Student: The target is a CopC domain-containing protein.

Target sequence: MKTATFVRGALAALGFVVIQAAHAHALPKTQEPAANATLSSAPHAVTIDFSEALEPAFSSIAVTDSHGQSVVDGKSAVDTGNRKRMRVALSNLTPGTYTVAWIAVASDGHRTQGHYTFTLK

Starting minibinder sequence: DIADFTNELLEGDEEFDEDEARRRLRRELRRYLREAARKGSPEARRRARRFQRNFIRDMMRALREKRQQQ

Backbone model:
């Protein structure tokens, strides 16, 4: 019992540090188009809402077709009024499967990355 | 462009050296953060150092994970 109390105290300090670090990572909350969606009309942009505010210079969205060719129209941008939102405009898409690759860097420097697809019929 | 630099680093070369990768990351970040380091308040400088520490740690984790897949 006394040993468990001492360990709980130490874990509480470590848990506090872990909670702060985990709270700082930016992860996608919503995607438009949604991850793994099948669409009947071509989207004009990819928008991702993240769990944390992003650093614009370090964060990006890339979109490629099934041949690896970029289909973005310009650079991705973090929204000036909502720093949790990042968007990239798309060129005119043809039917096919597209890969969205994202890099998110939170305001405190934590970096995450991931990818997902959507399909246009 | 700093995102482009990190992507080029993740694409890898055959002879991955953690110490060299960490030194390159610090050099590029210091270059990018130069204005905050020179002209910023003491608080801005502390934020830049924390940013650099967190970013390098997460990049090194990503590099290790990439190498484990190879």
């Amino acid at each position: 019992m006394k040993t468990a109390t001492f360990v709980r105290g130490a874990l509480a300090a470590l848990g506090f540090v872990v909670i702060q670090a985990a709270h700082a990572h930016a992860l996608p909350k919503t995607q438009e188009p949604a991850a793994n969606a099948t669409l009947s009309s071509a989207p004009h942009a990819v928008t991702i809402d993240f769990s944390e505010a992003l650093e614009p210079a370090f964060s990006s969205i890339a979109v490629t077709d099934s041949h690896g060719q970029s289909v973005v129209d310009g650079k991705s941008a973090v929204d000036t009024g909502n720093r949790k939102r990042m968007r990239v405009a798309l060129s005119n898409l043809t039917p096919g499967t597209y890969t969205v690759a994202w890099i998110a860097v939170a305001s405190d420097g934590h970096r995450t990355q991931g990818h997902y697809t959507f399909t246009l019929k | 462009d700093i995102a482009d630099f990190t992507n080029e680093l993740l694409e890898g070369d055959e002879e991955f050296d953690e110490d060299e990768a960490r030194r390159r990351l610090r050099r590029e970040l210091r270059r990018y953060l130069r204005e905050a380091a020179r002209k910023g308040s003491p608080e801005a400088r502390r934020r830049a150092r924390r940013f650099q520490r967190n970013f390098i740690r997460d990049m090194m984790r990503a590099l290790r994970e990439k190498r484990q897949q190879q």

Tutor: Every structure and binding effect discussed here is predicted by computation, not measured.

Student: What does R50Y, in the binder's third helix, do?

Tutor: It scores far below the starting design. R50 only grazes the target's D108, whereas tyrosine rests against it, and the binder's D58 loses its hydrogen bond to target H110. These changes don't clearly explain so large a drop.

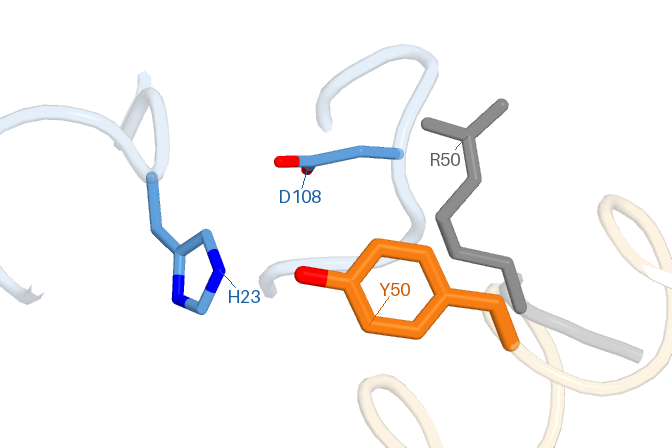
R50Y near target H23 and D108, with the old side chain gray, the new one orange and target residues blue. Each close-up shows one of several predicted models, with close polar atoms joined by dashes; only those that persist from model to model count as bonds in the text.

Student: And F51E, next door?

Tutor: The modelled interface deteriorates sharply. F51 nestles among the target's E55, F58, V105, S107, D108 and G109, and with glutamate the binder cannot be placed reliably. A negative charge probably suits neither the hydrophobic residues nor the acidic ones there.

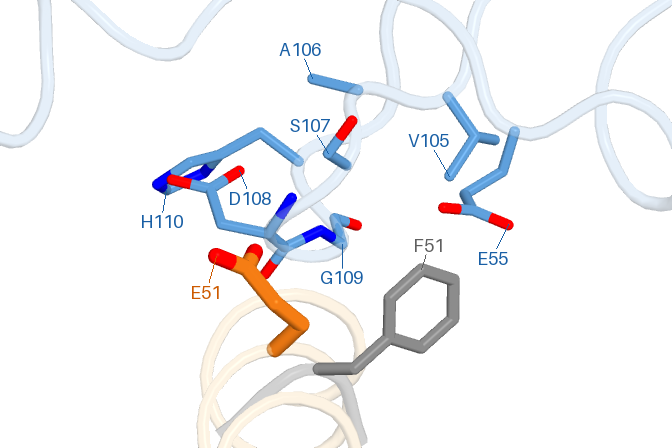
F51E laid onto the earlier pose, with target residues including E55, V105 and D108.

Student: What about L33F, in the second helix?

Tutor: It scores above the start and becomes the working design. Leucine has no consistent contact with the target, while phenylalanine just reaches its F58. The larger ring may help enclose that aromatic side chain, though the contact is light.

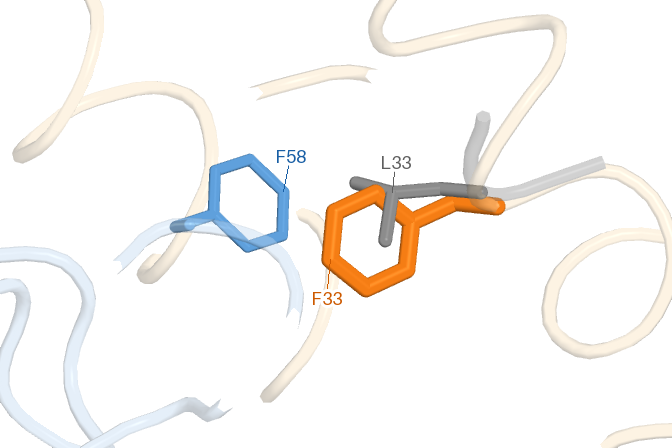
L33F beside target F58.

Student: How does D1S fare, in the loop at the binder's N-terminus?

Tutor: It scores about level with the working design, so D1 stays. Serine gives up a salt bridge to the target's K75 and makes no lasting contact instead, suggesting that this bridge contributes little.

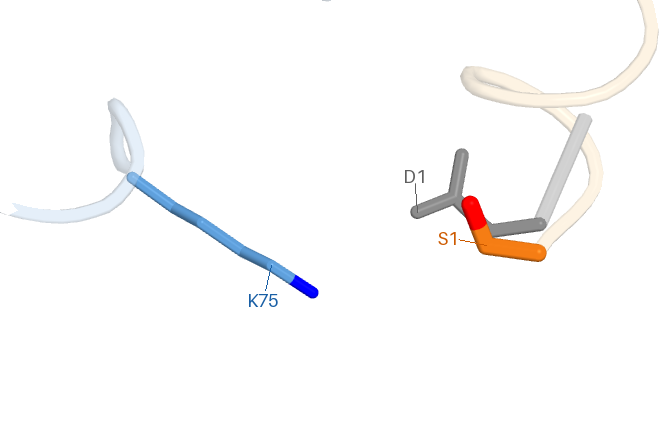
D1S beside target K75.

Student: What happens with F51N?

Tutor: It is predicted to diminish binding greatly. The ring that lay against target F58 and V105 is gone, and the binder's placement becomes uncertain. Asparagine is neutral, so charge cannot be the whole problem at this position; losing hydrophobic surface is the likelier shared cause.

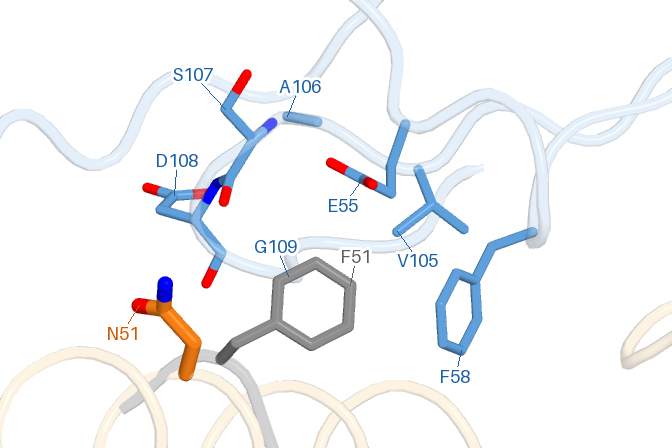
F51N laid onto the earlier pose, with target residues including F58, V105 and D108.

Student: And R50H/D58Y, both in the third helix?

Tutor: This variant scores far below the working design. Histidine brushes target D108 as arginine did. Y58 hydrogen-bonds to target H25 and H110 but lacks aspartate's bond to the backbone of target R111, and the binder's F55 also loses touch with R111. Tyrosine's bulk may disturb that region, but the mutations' effects can't be separated.

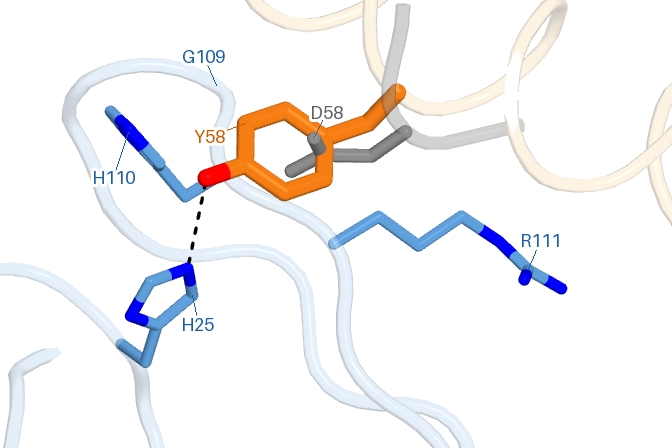
D58Y with target H25, G109, H110 and R111.

Student: What does D58T do alone?

Tutor: Predicted binding is essentially unchanged, and D58 is kept. Threonine still lies against target H110 and R111 and bonds to the R111 backbone. It drops the hydrogen bond to H110, which therefore looks dispensable.

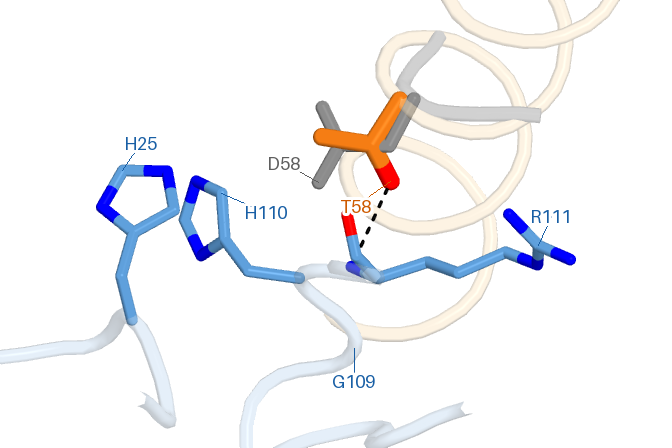
D58T with target H25, G109, H110 and R111.

Student: How about N7L/D58Q, spanning the first and third helices?

Tutor: The modelled interface deteriorates badly. L7 skims target I103, as asparagine did, and also R111, while Q58 keeps the R111 backbone bond but not the H110 bond. The binder's Y32 gains a hydrogen bond to target E55, but its D1 loses the K75 bridge, and its F55 loses both R111 contact and a backbone hydrogen bond with target G109. The third helix may sit less well, through either mutation or both.

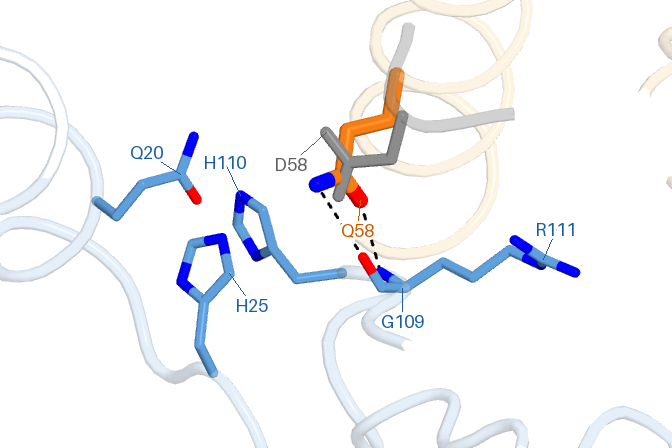
D58Q with target residues including G109, H110 and R111.

Student: What comes of F51Y?

Tutor: It scores far below the working design. Tyrosine still meets target F58 and S107 through G109, but no longer E55 or V105. The binder's F55 also sits less closely against G109, and its D1 bridge disappears. The site seemingly has trouble accommodating even an added hydroxyl.

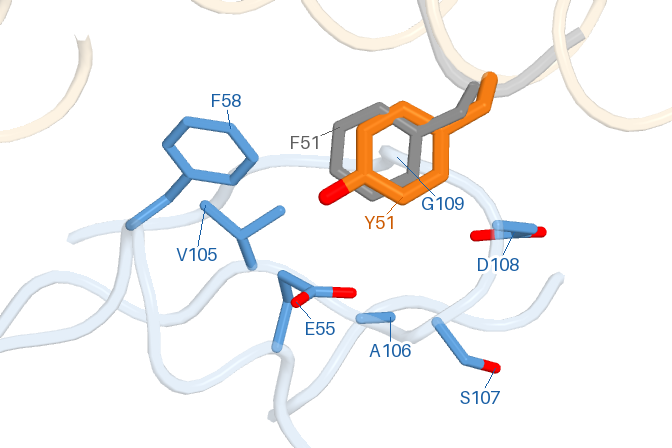
F51Y with target residues including E55, F58 and V105.

Student: And N54H, a turn along that helix?

Tutor: The modelled interface holds steady, and N54 remains. Histidine preserves the hydrogen bond to the target's D108 backbone and the contacts with G109 and H110. It also leans on D108, and binder A3 gains a backbone bond with target A57, without evident net benefit.

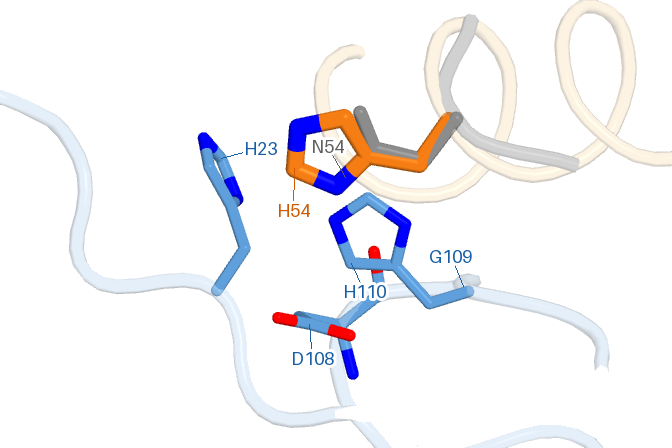
N54H with target H23, D108, G109 and H110.

Student: What about F51V?

Tutor: Predicted binding diminishes steeply. Of phenylalanine's target partners, valine reaches only D108 and G109. Gains elsewhere don't compensate: binder A3 meets target F58, and binder D4 and R47 form salt bridges with target K75 and E55, respectively. Position 51 apparently needs size and shape as well as hydrophobicity.

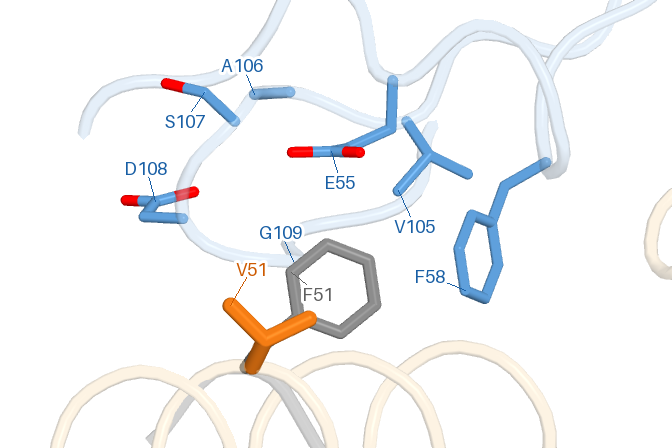
F51V with target residues including F58, V105, D108 and G109.

Student: How does F33V/R50Y turn out?

Tutor: The pair scores far below the working design. Valine gives up the light touch on target F58, tyrosine again settles against target D108, and binder Y32 loses contact with target A57. R50Y was very costly alone, so it could account for much of this.

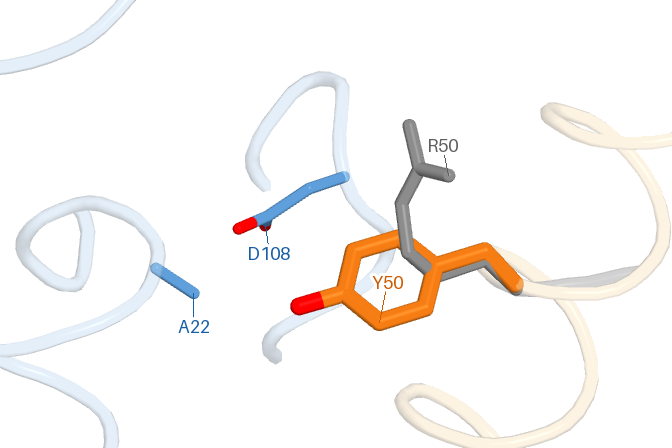
R50Y near target A22 and D108, with the old binder laid onto the new pose.

Student: And Y32S, in the second helix?

Tutor: The modelled interface deteriorates. Tyrosine covers the target's A57 and F58, whereas serine makes no stable contact, probably because it is too short to reach that nonpolar patch.

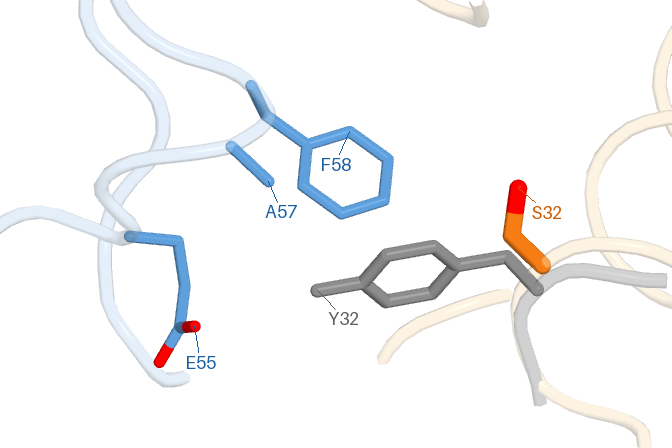
Y32S with target E55, A57 and F58.

Student: What does I2M/F55L do, in the first and third helices?

Tutor: It is predicted to boost binding, and both mutations join L33F in the working design. I2 lay against target A57 and F58; M2 keeps the F58 contact and forms a hydrogen bond between its backbone and that of A57. L55 loses phenylalanine's close fit against target V105 and G109 but retains F58, R111 and the G109 backbone bond.

Binder A3 also gains a backbone bond with A57 and contact with F58, and binder D4 forms a salt bridge with target K75. The first helix may be seated better, though neither mutation can be credited alone.

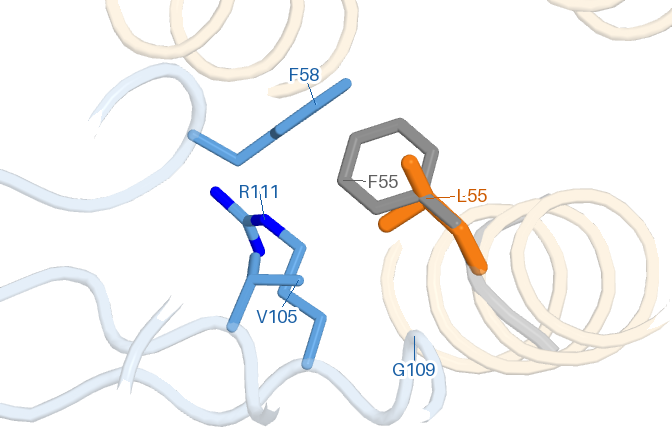
F55L with target F58, V105, G109 and R111.

Student: What happens with L10Q, in the first helix?

Tutor: It scores below the new working design. Leucine lightly contacts target R111 and Q113, and glutamine hydrogen-bonds to both. Those bonds may not repay the cost of taking polar groups out of water, or leucine may help support the binder's fold.

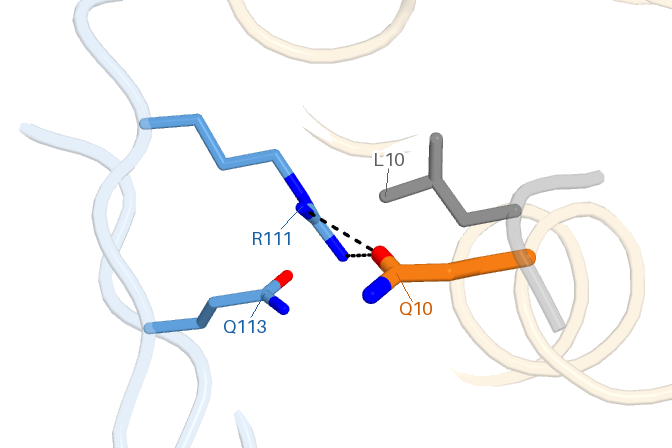
L10Q with target R111 and Q113.

Student: And N54Y?

Tutor: This mutation is expected to diminish binding. Tyrosine lies along target D108, G109 and H110 but loses the hydrogen bond to the D108 backbone. Histidine kept that bond at no cost, suggesting that it matters more than added surface.

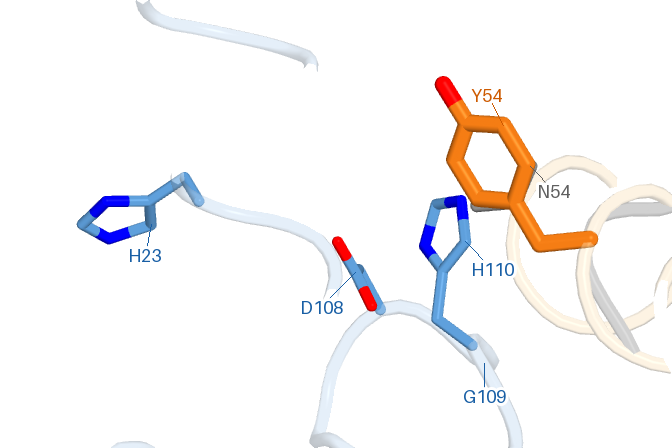
N54Y with target H23, D108, G109 and H110.

Student: How about T6F, in the first helix?

Tutor: The variant scores below the working design. Threonine grazes target R111, while phenylalanine lies against target F58. Binder L55 gains contact with target V105, but binder M2 loses its backbone bond with A57, and binder N7 parts from target I103. The ring may nudge the first helix out of place.

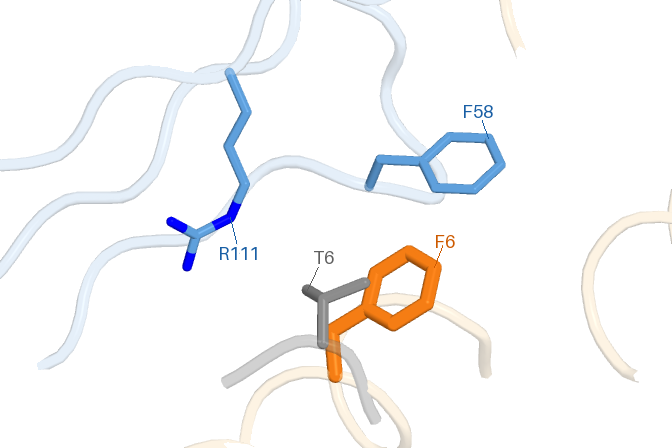
T6F with target F58 and R111.

Student: Which design comes out best overall?

Tutor: The one carrying I2M/L33F/F55L. It scores far above the start, and its interface is predicted with confidence.

Its sequence is: DMADFTNELLEGDEEFDEDEARRRLRRELRRYFREAARKGSPEARRRARRFQRNLIRDMMRALREKRQQQ

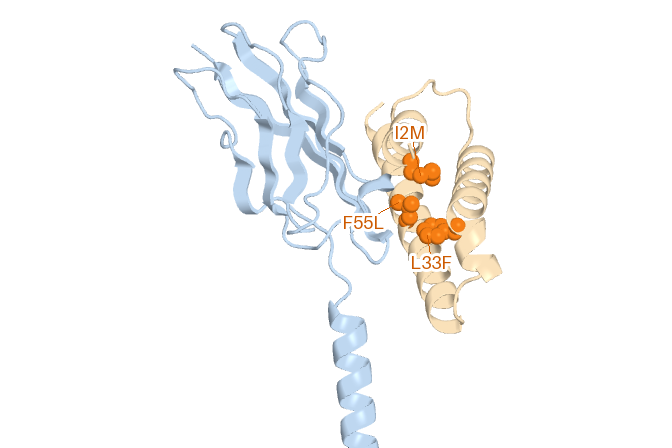
The final complex, with the target pale blue, the binder pale orange and the side chains changed by I2M/L33F/F55L as orange spheres.

Student: So what does this target want from a binder?

Tutor: The predictions favor a hydrophobic enclosure around the target's F58, built from the binder's M2, A3, L29, Y32, F33, F51 and L55. Position 51, which also reaches target V105, looks especially strict: phenylalanine far outscores glutamate, asparagine, valine and tyrosine. Aromatic rings are favored at binder positions 32 and 33, and methionine at 2 with leucine at 55 as a pair.

They also favor hydrogen bonds to the target's backbone: from the main chain of binder positions 2 and 3 to A57 and of 55 to G109, from asparagine or histidine at 54 to D108, and from a compact aspartate or threonine at 58 to R111. Around these, binder D4, N7 and M59 meet target K75, I103 and R111, respectively.

The predictions argue against tyrosine at binder position 50 or 54, phenylalanine at 6, glutamine at 10 and serine at 32. Larger residues at 58 are suspect too, though they appear only in paired mutations. Extra contacts alone don't reliably improve the modelled interface, especially when they come at the expense of the enclosure or those backbone bonds.